# Designing a minibinder for MazF2

The target is the bacterial mRNA interferase MazF2.

Target sequence: MTSKSFLIIQANEFNRSKINTVIVAVITSNLALASAPGNVHLGSRSSGLPKESVVNISQLITIDRRFLTERIRPIEPQKMKEVEAGIRLVLAL

Starting binder, 86 residues: MILKEIEEEDELLRAIGYVYKKNGRYKANISFYKKGSSEELFPVTVISESLEEAIRRAREDIKKQFRRYRENPKFPKNYPDIIIID

The two are predicted to dock like this:
Amino acid sequence: MTSKSFLIIQANEFNRSKINTVIVAVITSNLALASAPGNVHLGSRSSGLPKESVVNISQLITIDRRFLTERIRPIEPQKMKEVEAGIRLVLAL
Amino acid sequence: MILKEIEEEDELLRAIGYVYKKNGRYKANISFYKKGSSEELFPVTVISESLEEAIRRAREDIKKQFRRYRENPKFPKNYPDIIIID
């Protein structure tokens, strides 16, 4: 009943394999998290989601591939650059 | 029930979209195709509180995606999807 939003961060080559899982970043409408280092704000028009939201780089989780039921859109290129930078920051890479 | 059908194309892509009401909100599901292909290249979904806004945003998004692909044919490769899990 309650929808949850995620950004797929796993490389496409792994997504096409026989691996049953996929790594995603949680997307939350808790806008207070936008100020956390590495997190990325998404406007509703950019993301296609009903509300503005935040990609929470600190919440990377593994989910079953079968949960990938509704694709909204590819992330905007500039936002992906921000996500990549945030991942490097959080993971000390 | 489909409330609106949208079909547009430019030099490189064709977009086919359907707008319907689900869970008290309006969704526009748009599939993009390379000319001559029957395989979806990527989707765009718009969710809005009103039908008119969903249609307007869908048409704006179609134009944006046409431009983005024209300027960067590697799109959407390496640009992962935003998804919803119900």

All structures and binding effects described here are computed, and none has been measured.

## The binder's strands and helix

Design 1 makes the swap I82H in strand 5 of the starting binder, which cannot be placed reliably on the target, so I82 has no known partners. Predicted affinity decreases. The variant's placement is just as uncertain, leaving no contacts to explain the result. The starting binder remains the current lead.

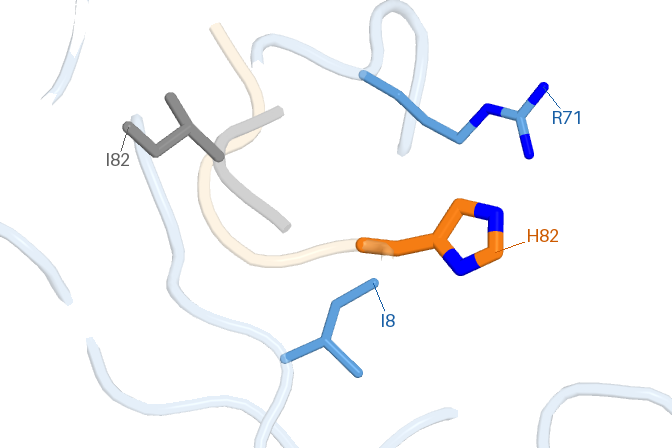
I82H near target I8 and R71, with the old binder overlaid on the new pose; in the close-ups, old side chains are gray, new ones orange and target residues blue. Only one of the repeated predictions is pictured each time, with dashes for its possible hydrogen bonds; only those that persist from model to model count as bonds in the text.

Design 2 tries R68Y in the binder's helix, where the arginine likewise has no assignable contacts. This swap is predicted to improve binding, and the design becomes the current lead. The complex now has a defined arrangement, with Y68 resting against target E76 and P77. Aromatic rings stack well on proline, so tyrosine may offer a firmer anchor than a flexible arginine.

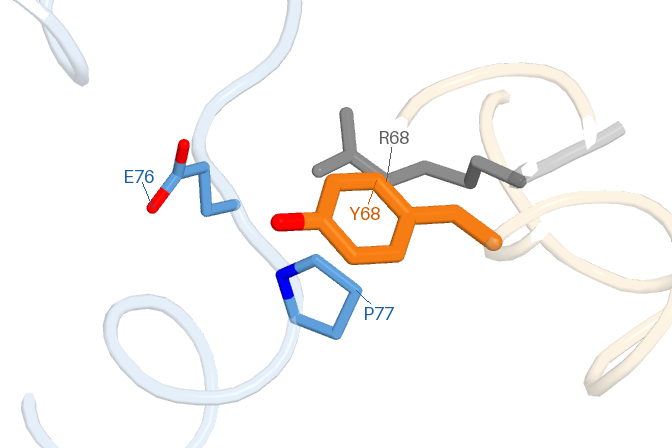
R68Y with target E76 and P77.

Design 3 adds L41Y in strand 4, at a leucine with no consistent target partner. Predicted affinity decreases sharply, and the binder can no longer be placed with confidence. The contacts do not say why, though a larger ring might disturb the binder's own structure.

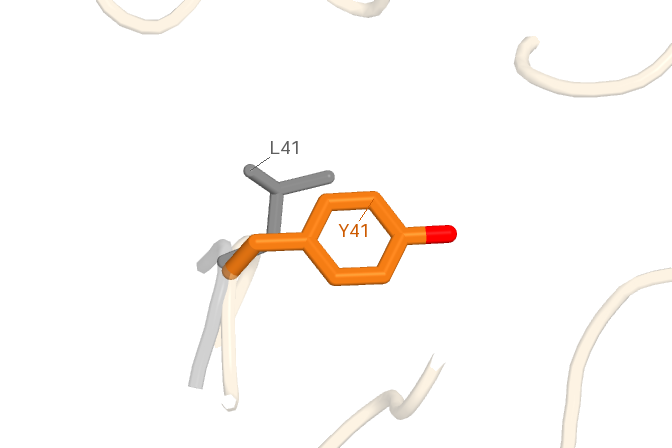
L41Y, with no target residue near enough to be drawn.

Design 4 combines K27Q, E53R and Y79E. In the current lead, binder K27 forms a salt bridge with target E70, binder E53 forms one with target R45, and binder Y79 lies against target I75, E76, P77 and M80. Together the swaps are predicted to impair binding severely. No reliable pose remains. Removing a paired charge, reversing another and putting an acid on a largely nonpolar patch could each be costly, but their effects cannot be separated here.

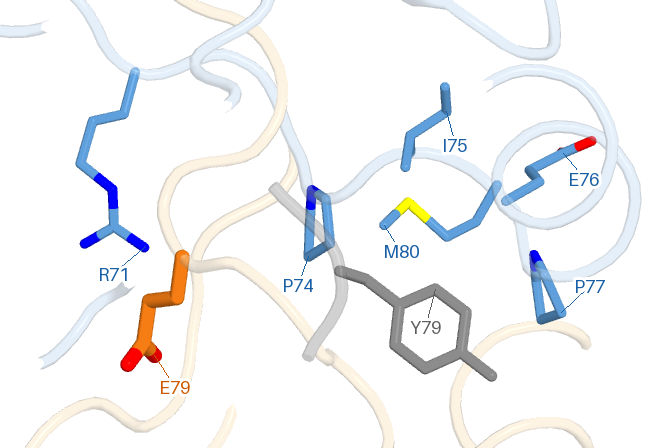
Y79E, with the variant overlaid on the earlier pose, beside target R71, P74, I75, E76, P77 and M80.

Design 5 makes the swap V46A in strand 4, where the valine has no lasting contact with the target. Predicted affinity increases greatly, making this the current lead, with R68Y and V46A carried forward. A46 only grazes target G48 and R73, and binder P80 loses contact with target I8. New contacts hardly account for the gain; perhaps a smaller side chain lets the strand settle more comfortably against the target.

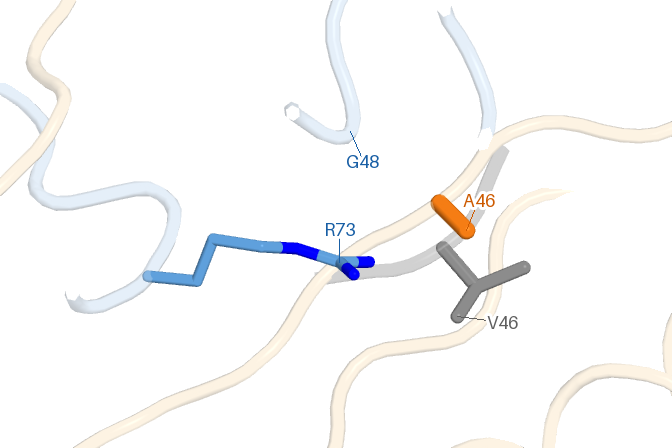
V46A with target G48 and R73.

## Strand 5 and the loop leading into it

Design 6 brings together P43E, F75I and D81G. Binder P43 touches target R71, and binder F75 sits against target P74 and P77. Binder D81 makes a backbone hydrogen bond with target I8 while its side chain lies along target R71 in a salt bridge.

A large decrease in predicted affinity follows. G81 keeps only the backbone bond, E43 takes up a salt bridge with R71, and the new isoleucine merely brushes target N12 and R16. Contacts form elsewhere, including a salt bridge from binder K64 to target E76, but binder F42, N72 and Y79 lose their hold on target P74, P77 and I75, respectively. The loosening along this stretch may be the cause, though no single swap can be blamed.

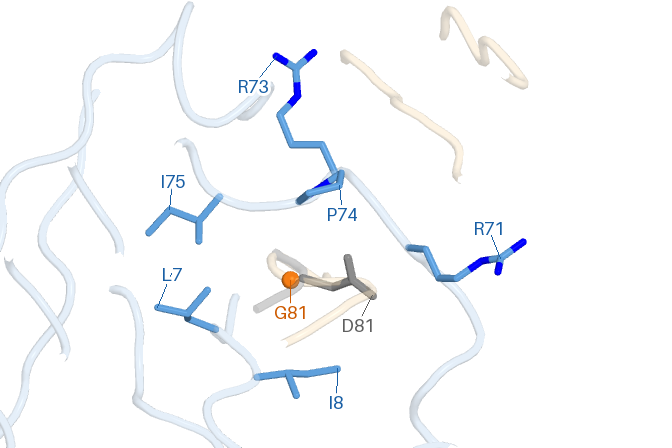
D81G with target L7, I8, R71, R73, P74 and I75.

Design 7 changes the same aspartate alone, with D81T, again starting from a residue bonded to the backbone of target I8 and paired with target R71. The swap is predicted to impair binding greatly. Threonine retains the backbone bond and still touches R71, but cannot form the salt bridge. This points to the negative charge as important, and glycine lacks it too.

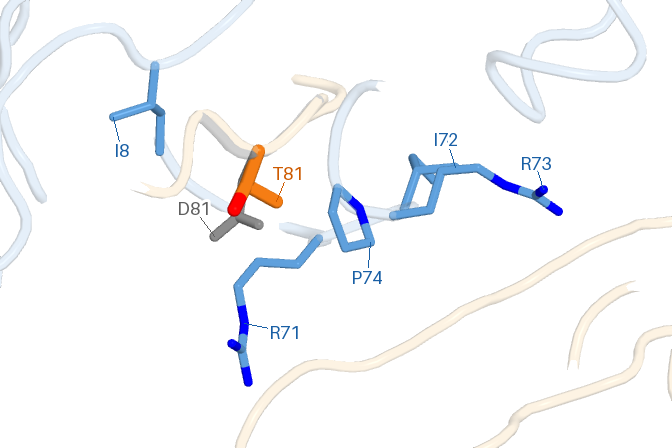
D81T with target I8, R71, I72, R73 and P74.

Design 8 contains F42Y, Y68F and P80R. Binder F42 contacts target P74, and binder Y68 contacts target E76 and P77. Binder P80 nestles against target L7, I75 and M80, with a backbone hydrogen bond to I75.

Predicted affinity decreases steeply. Y42 scarcely reaches target R71, and F68 has no stable partner. R80 keeps the backbone bond and the M80 contact but shifts toward target I8 and I9. Strand 4 gains contacts with target G48 and I72, while binder P43, N72 and F75 let go of target R71, P77 and P74. The binder seems to shift away from the target's prolines, an effect attributable only to the swaps as a group.

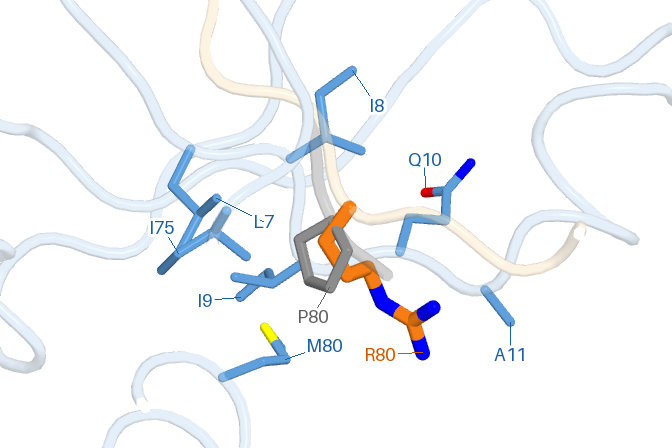
P80R with target L7, I8, I9, Q10, A11, I75 and M80.

Design 9 introduces P76N, K77I and I84L. Binder P76 touches target P74, and binder K77 has a backbone-mediated hydrogen bond to target N12. Binder I84 leans on target L49 and I72, with backbone hydrogen bonds to target T69 and E70. The combination is predicted to impair binding heavily, and the pose becomes uncertain. Proline stiffens loops and isoleucine favors strands, so lost shape is a possible but untested explanation.

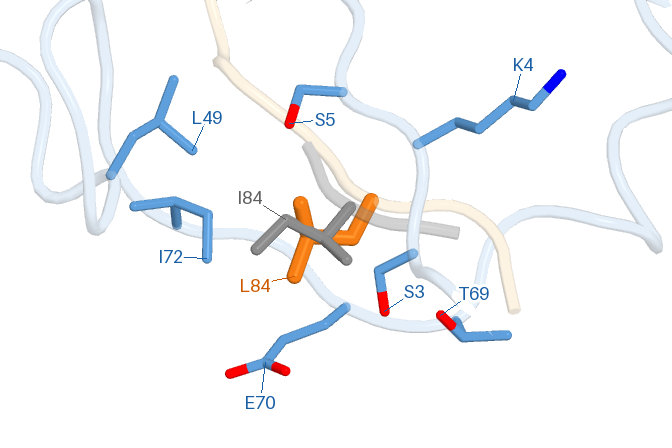
I84L with target S3, K4, S5, L49, T69, E70 and I72.

Design 10 makes the loop swap Y79N, replacing a ring that covers target I75, P77 and M80. Predicted affinity decreases. N79 still touches I75 and hydrogen bonds to its backbone, but reaches neither P77 nor M80. Next door, binder P80 trades target L7 and I75 for I8. The new hydrogen bond apparently cannot make up for the lost nonpolar coverage.

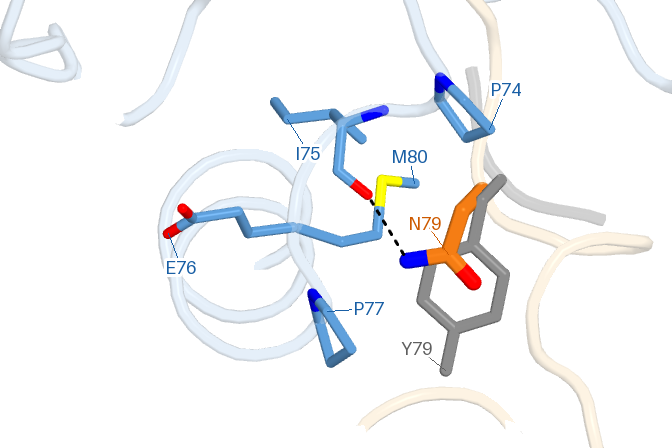
Y79N with target P74, I75, E76, P77 and M80.

Design 11 combines F75Y, I83V and I85V. Binder F75 rests on target P74 and P77. In strand 5, I83 pairs with the backbone of target F6 and contacts target F6, I8, L68 and R71, while I85 pairs with the backbone of target K4 and contacts target F6 and F67.

These swaps are predicted to improve binding, and all three pass into the current lead. Every one of those contacts persists, and V85 also reaches target L68. Valine keeps isoleucine's preference for strands with one carbon fewer, which may permit a closer fit, but this design alone cannot apportion the credit.

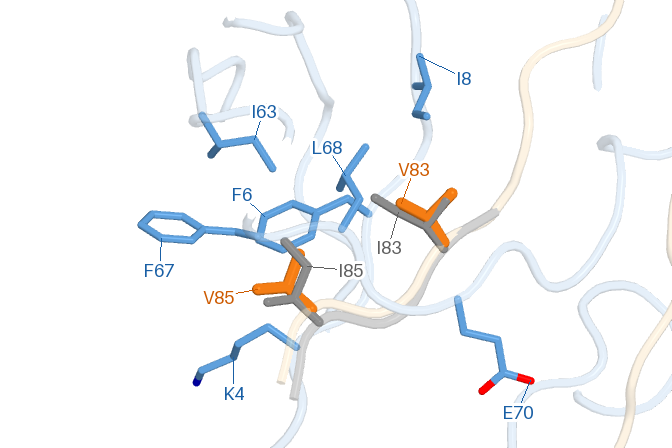
I83V and I85V with target K4, F6, I8, I63, F67, L68 and E70.

## Charged side chains around the interface

Design 12 reverses a charge in strand 3 with K27E, at the lysine that pairs with target E70. Predicted affinity decreases substantially. E27 forms a salt bridge with target R45 instead. Binder Y20 also meets R45, binder E40 pairs with target R73, and binder F42 slides from target P74 to P77, while binder P43 and V44 lose target R71 and R73. New salt bridges need not help if, as seems likely here, they come with a displaced sheet.

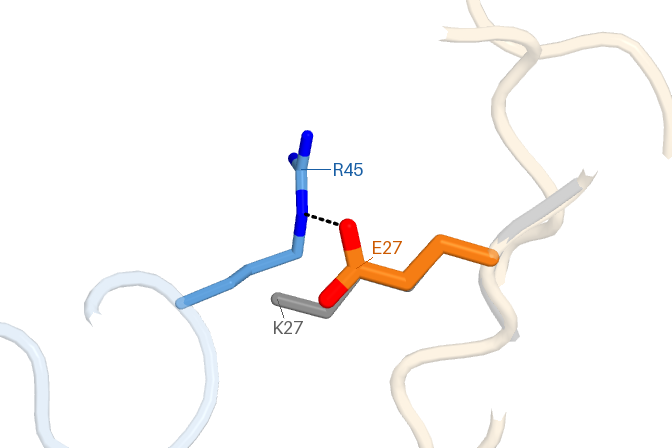
K27E beside target R45, with the old binder overlaid on the new pose.

Design 13 tries R57A in the helix. Binder R57 lies against target R45, bringing two positive charges close together. The swap is predicted to impair binding. Alanine removes the like charge but makes only glancing contact with R45. The long side chain's packing may outweigh the repulsion, especially with binder E53 and E60 nearby to offset the charge.

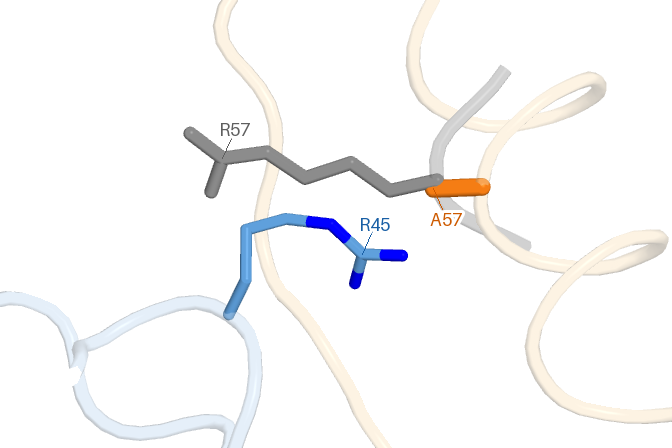
R57A with target R45.

Design 14 makes the swap D86H at the binder's C-terminus, where the aspartate hydrogen bonds to target S3. Here predicted affinity decreases. H86 keeps that bond and adds hydrogen bonds to target E70 and, through the backbone, T69, while binder N72 loses target P77. The local contacts do not explain the decline; exposed hydrogen bonds often add little because water can supply them too.

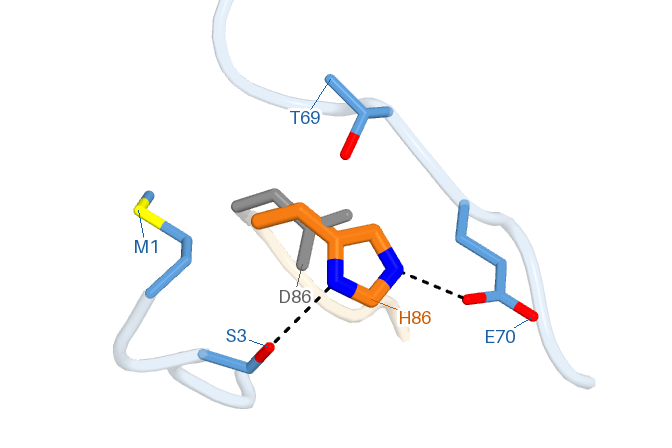
D86H with target M1, S3, T69 and E70.

## Side-chain shape in the loop and strands

Design 15 places Y79V at the tyrosine spanning target I75, P77 and M80. The predicted effect is a major impairment of binding. V79 touches target P74 and M80 but misses I75 and P77. The binder gains contacts at target G48 and P50, while binder R57 and N72 part from target R45 and P77. Taken with the asparagine and glutamate variants, this suggests that position 79 needs the breadth of a ring, and that being nonpolar is not enough.

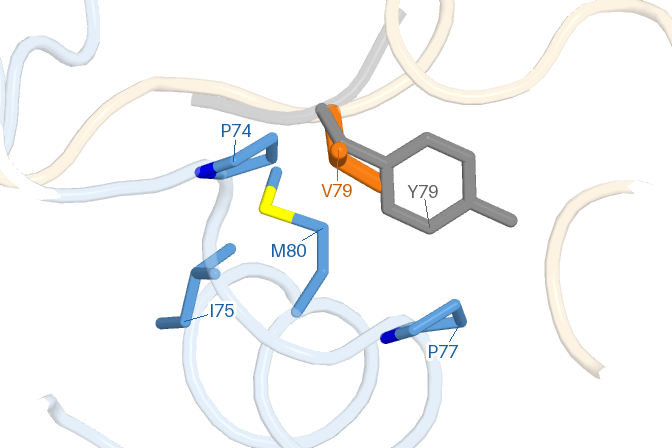
Y79V with target P74, I75, P77 and M80.

Design 16 tests A46G, removing a methyl group from a residue in light contact with target G48 and R73. Predicted affinity decreases markedly. G46 just skims R73. Binder R57 gains a hydrogen bond with target R45 and binder I82 reaches target I75, but binder Y68 loses its hydrogen bond to target E76, and binder N72 and Y79 lose target P77 and I75. Alanine may be the compromise here, with valine too bulky and glycine too flexible to hold the strand.

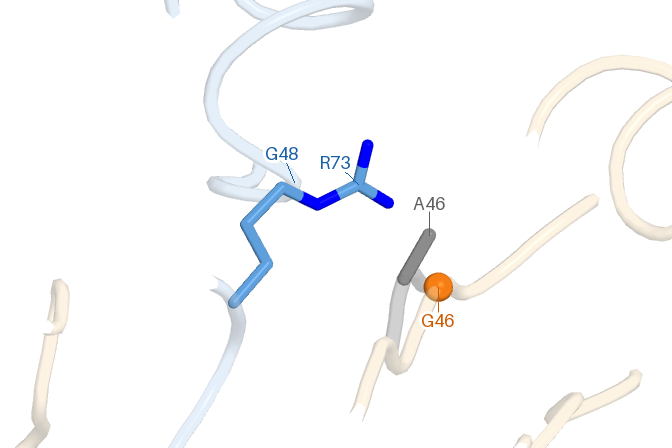
A46G with target G48 and R73.

Design 17 applies Y75F, restoring the original residue where the binder's tyrosine meets target P74 and P77. This is predicted to impair binding strongly. Phenylalanine touches the same prolines, so the contacts offer no explanation. The comparison does isolate the hydroxyl group as valuable in this background, perhaps because it suits a partly exposed site or steadies the loop.

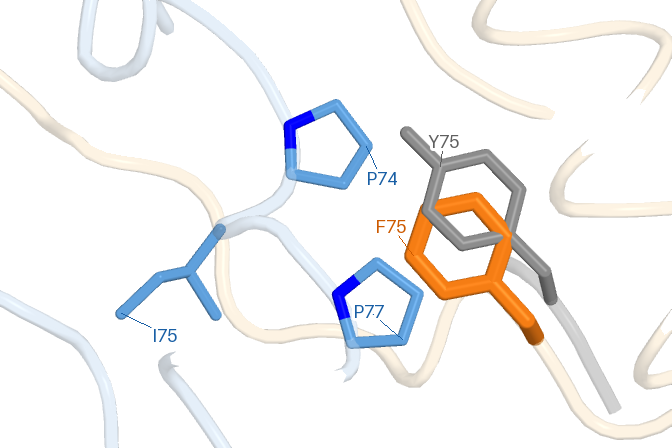
Y75F with target P74, I75 and P77.

Design 18 applies V83I, another return to a starting residue. Binder V83 pairs with the backbone of target F6 and sits among target F6, I8, L68 and R71. Predicted affinity decreases by a wide margin. Isoleucine keeps all these partners, and binder P80 gains contacts with target I8 and I9. The contacts give no clear cause, but the extra carbon may crowd the site and nudge the strand.

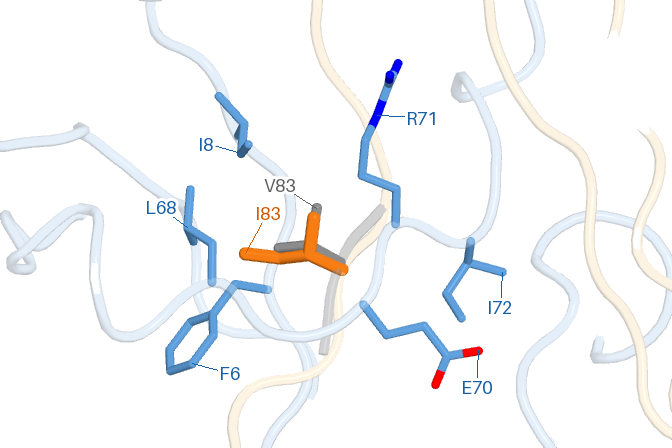
V83I with target F6, I8, L68, E70, R71 and I72.

## What MazF2 asks of a binder

The best overall is design 11, which carries V46A, R68Y, F75Y, I83V and I85V. It has a confidently modelled interface and much higher predicted affinity than the starting binder.

Final sequence: MILKEIEEEDELLRAIGYVYKKNGRYKANISFYKKGSSEELFPVTAISESLEEAIRRAREDIKKQFRYYRENPKYPKNYPDIVIVD

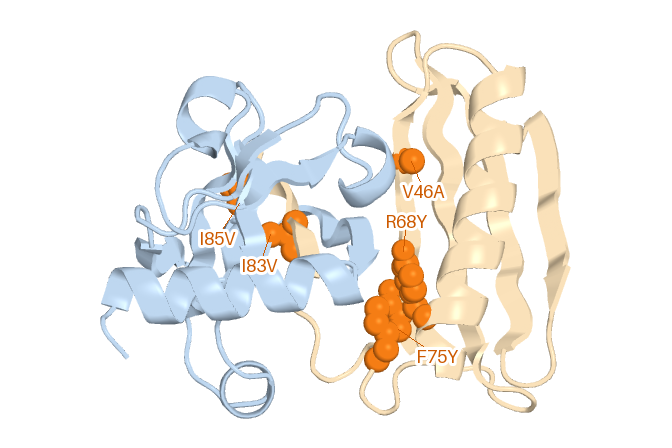
The final complex, with the target pale blue, the binder pale orange and side chains that differ from the start shown as orange spheres.

The predictions favor a binder strand, residues 81 to 85, that hydrogen bonds to the target's backbone on both sides: K4, F6 and I8 on one, and T69, E70, I72 and R73 on the other. Binder I82 and I84 cover target L49 and I72, while valines at 83 and 85 face target F6 and L68. The preference for valine is shown individually at 83, but at 85 only as part of a group.

Over the target's stretch from P74 to M80, the predictions favor tyrosines at binder positions 68, 75 and 79, supported by binder F42, P76 and P80. Among the charges, they favor an acid at binder 81 for target R71, a lysine at binder 27 for target E70, and keeping binder R57 beside the acids that pair with target R45. Binder 46 does best as alanine and binder 86 as aspartate.

The changes to avoid, on these predictions, are shrinking the ring at binder 79, removing the hydroxyl at 75, enlarging 41 or 83, putting glycine at 46, and neutralizing 81 or reversing the charge at 27. An added hydrogen bond or salt bridge is no assurance of higher predicted affinity, particularly when packing elsewhere is lost.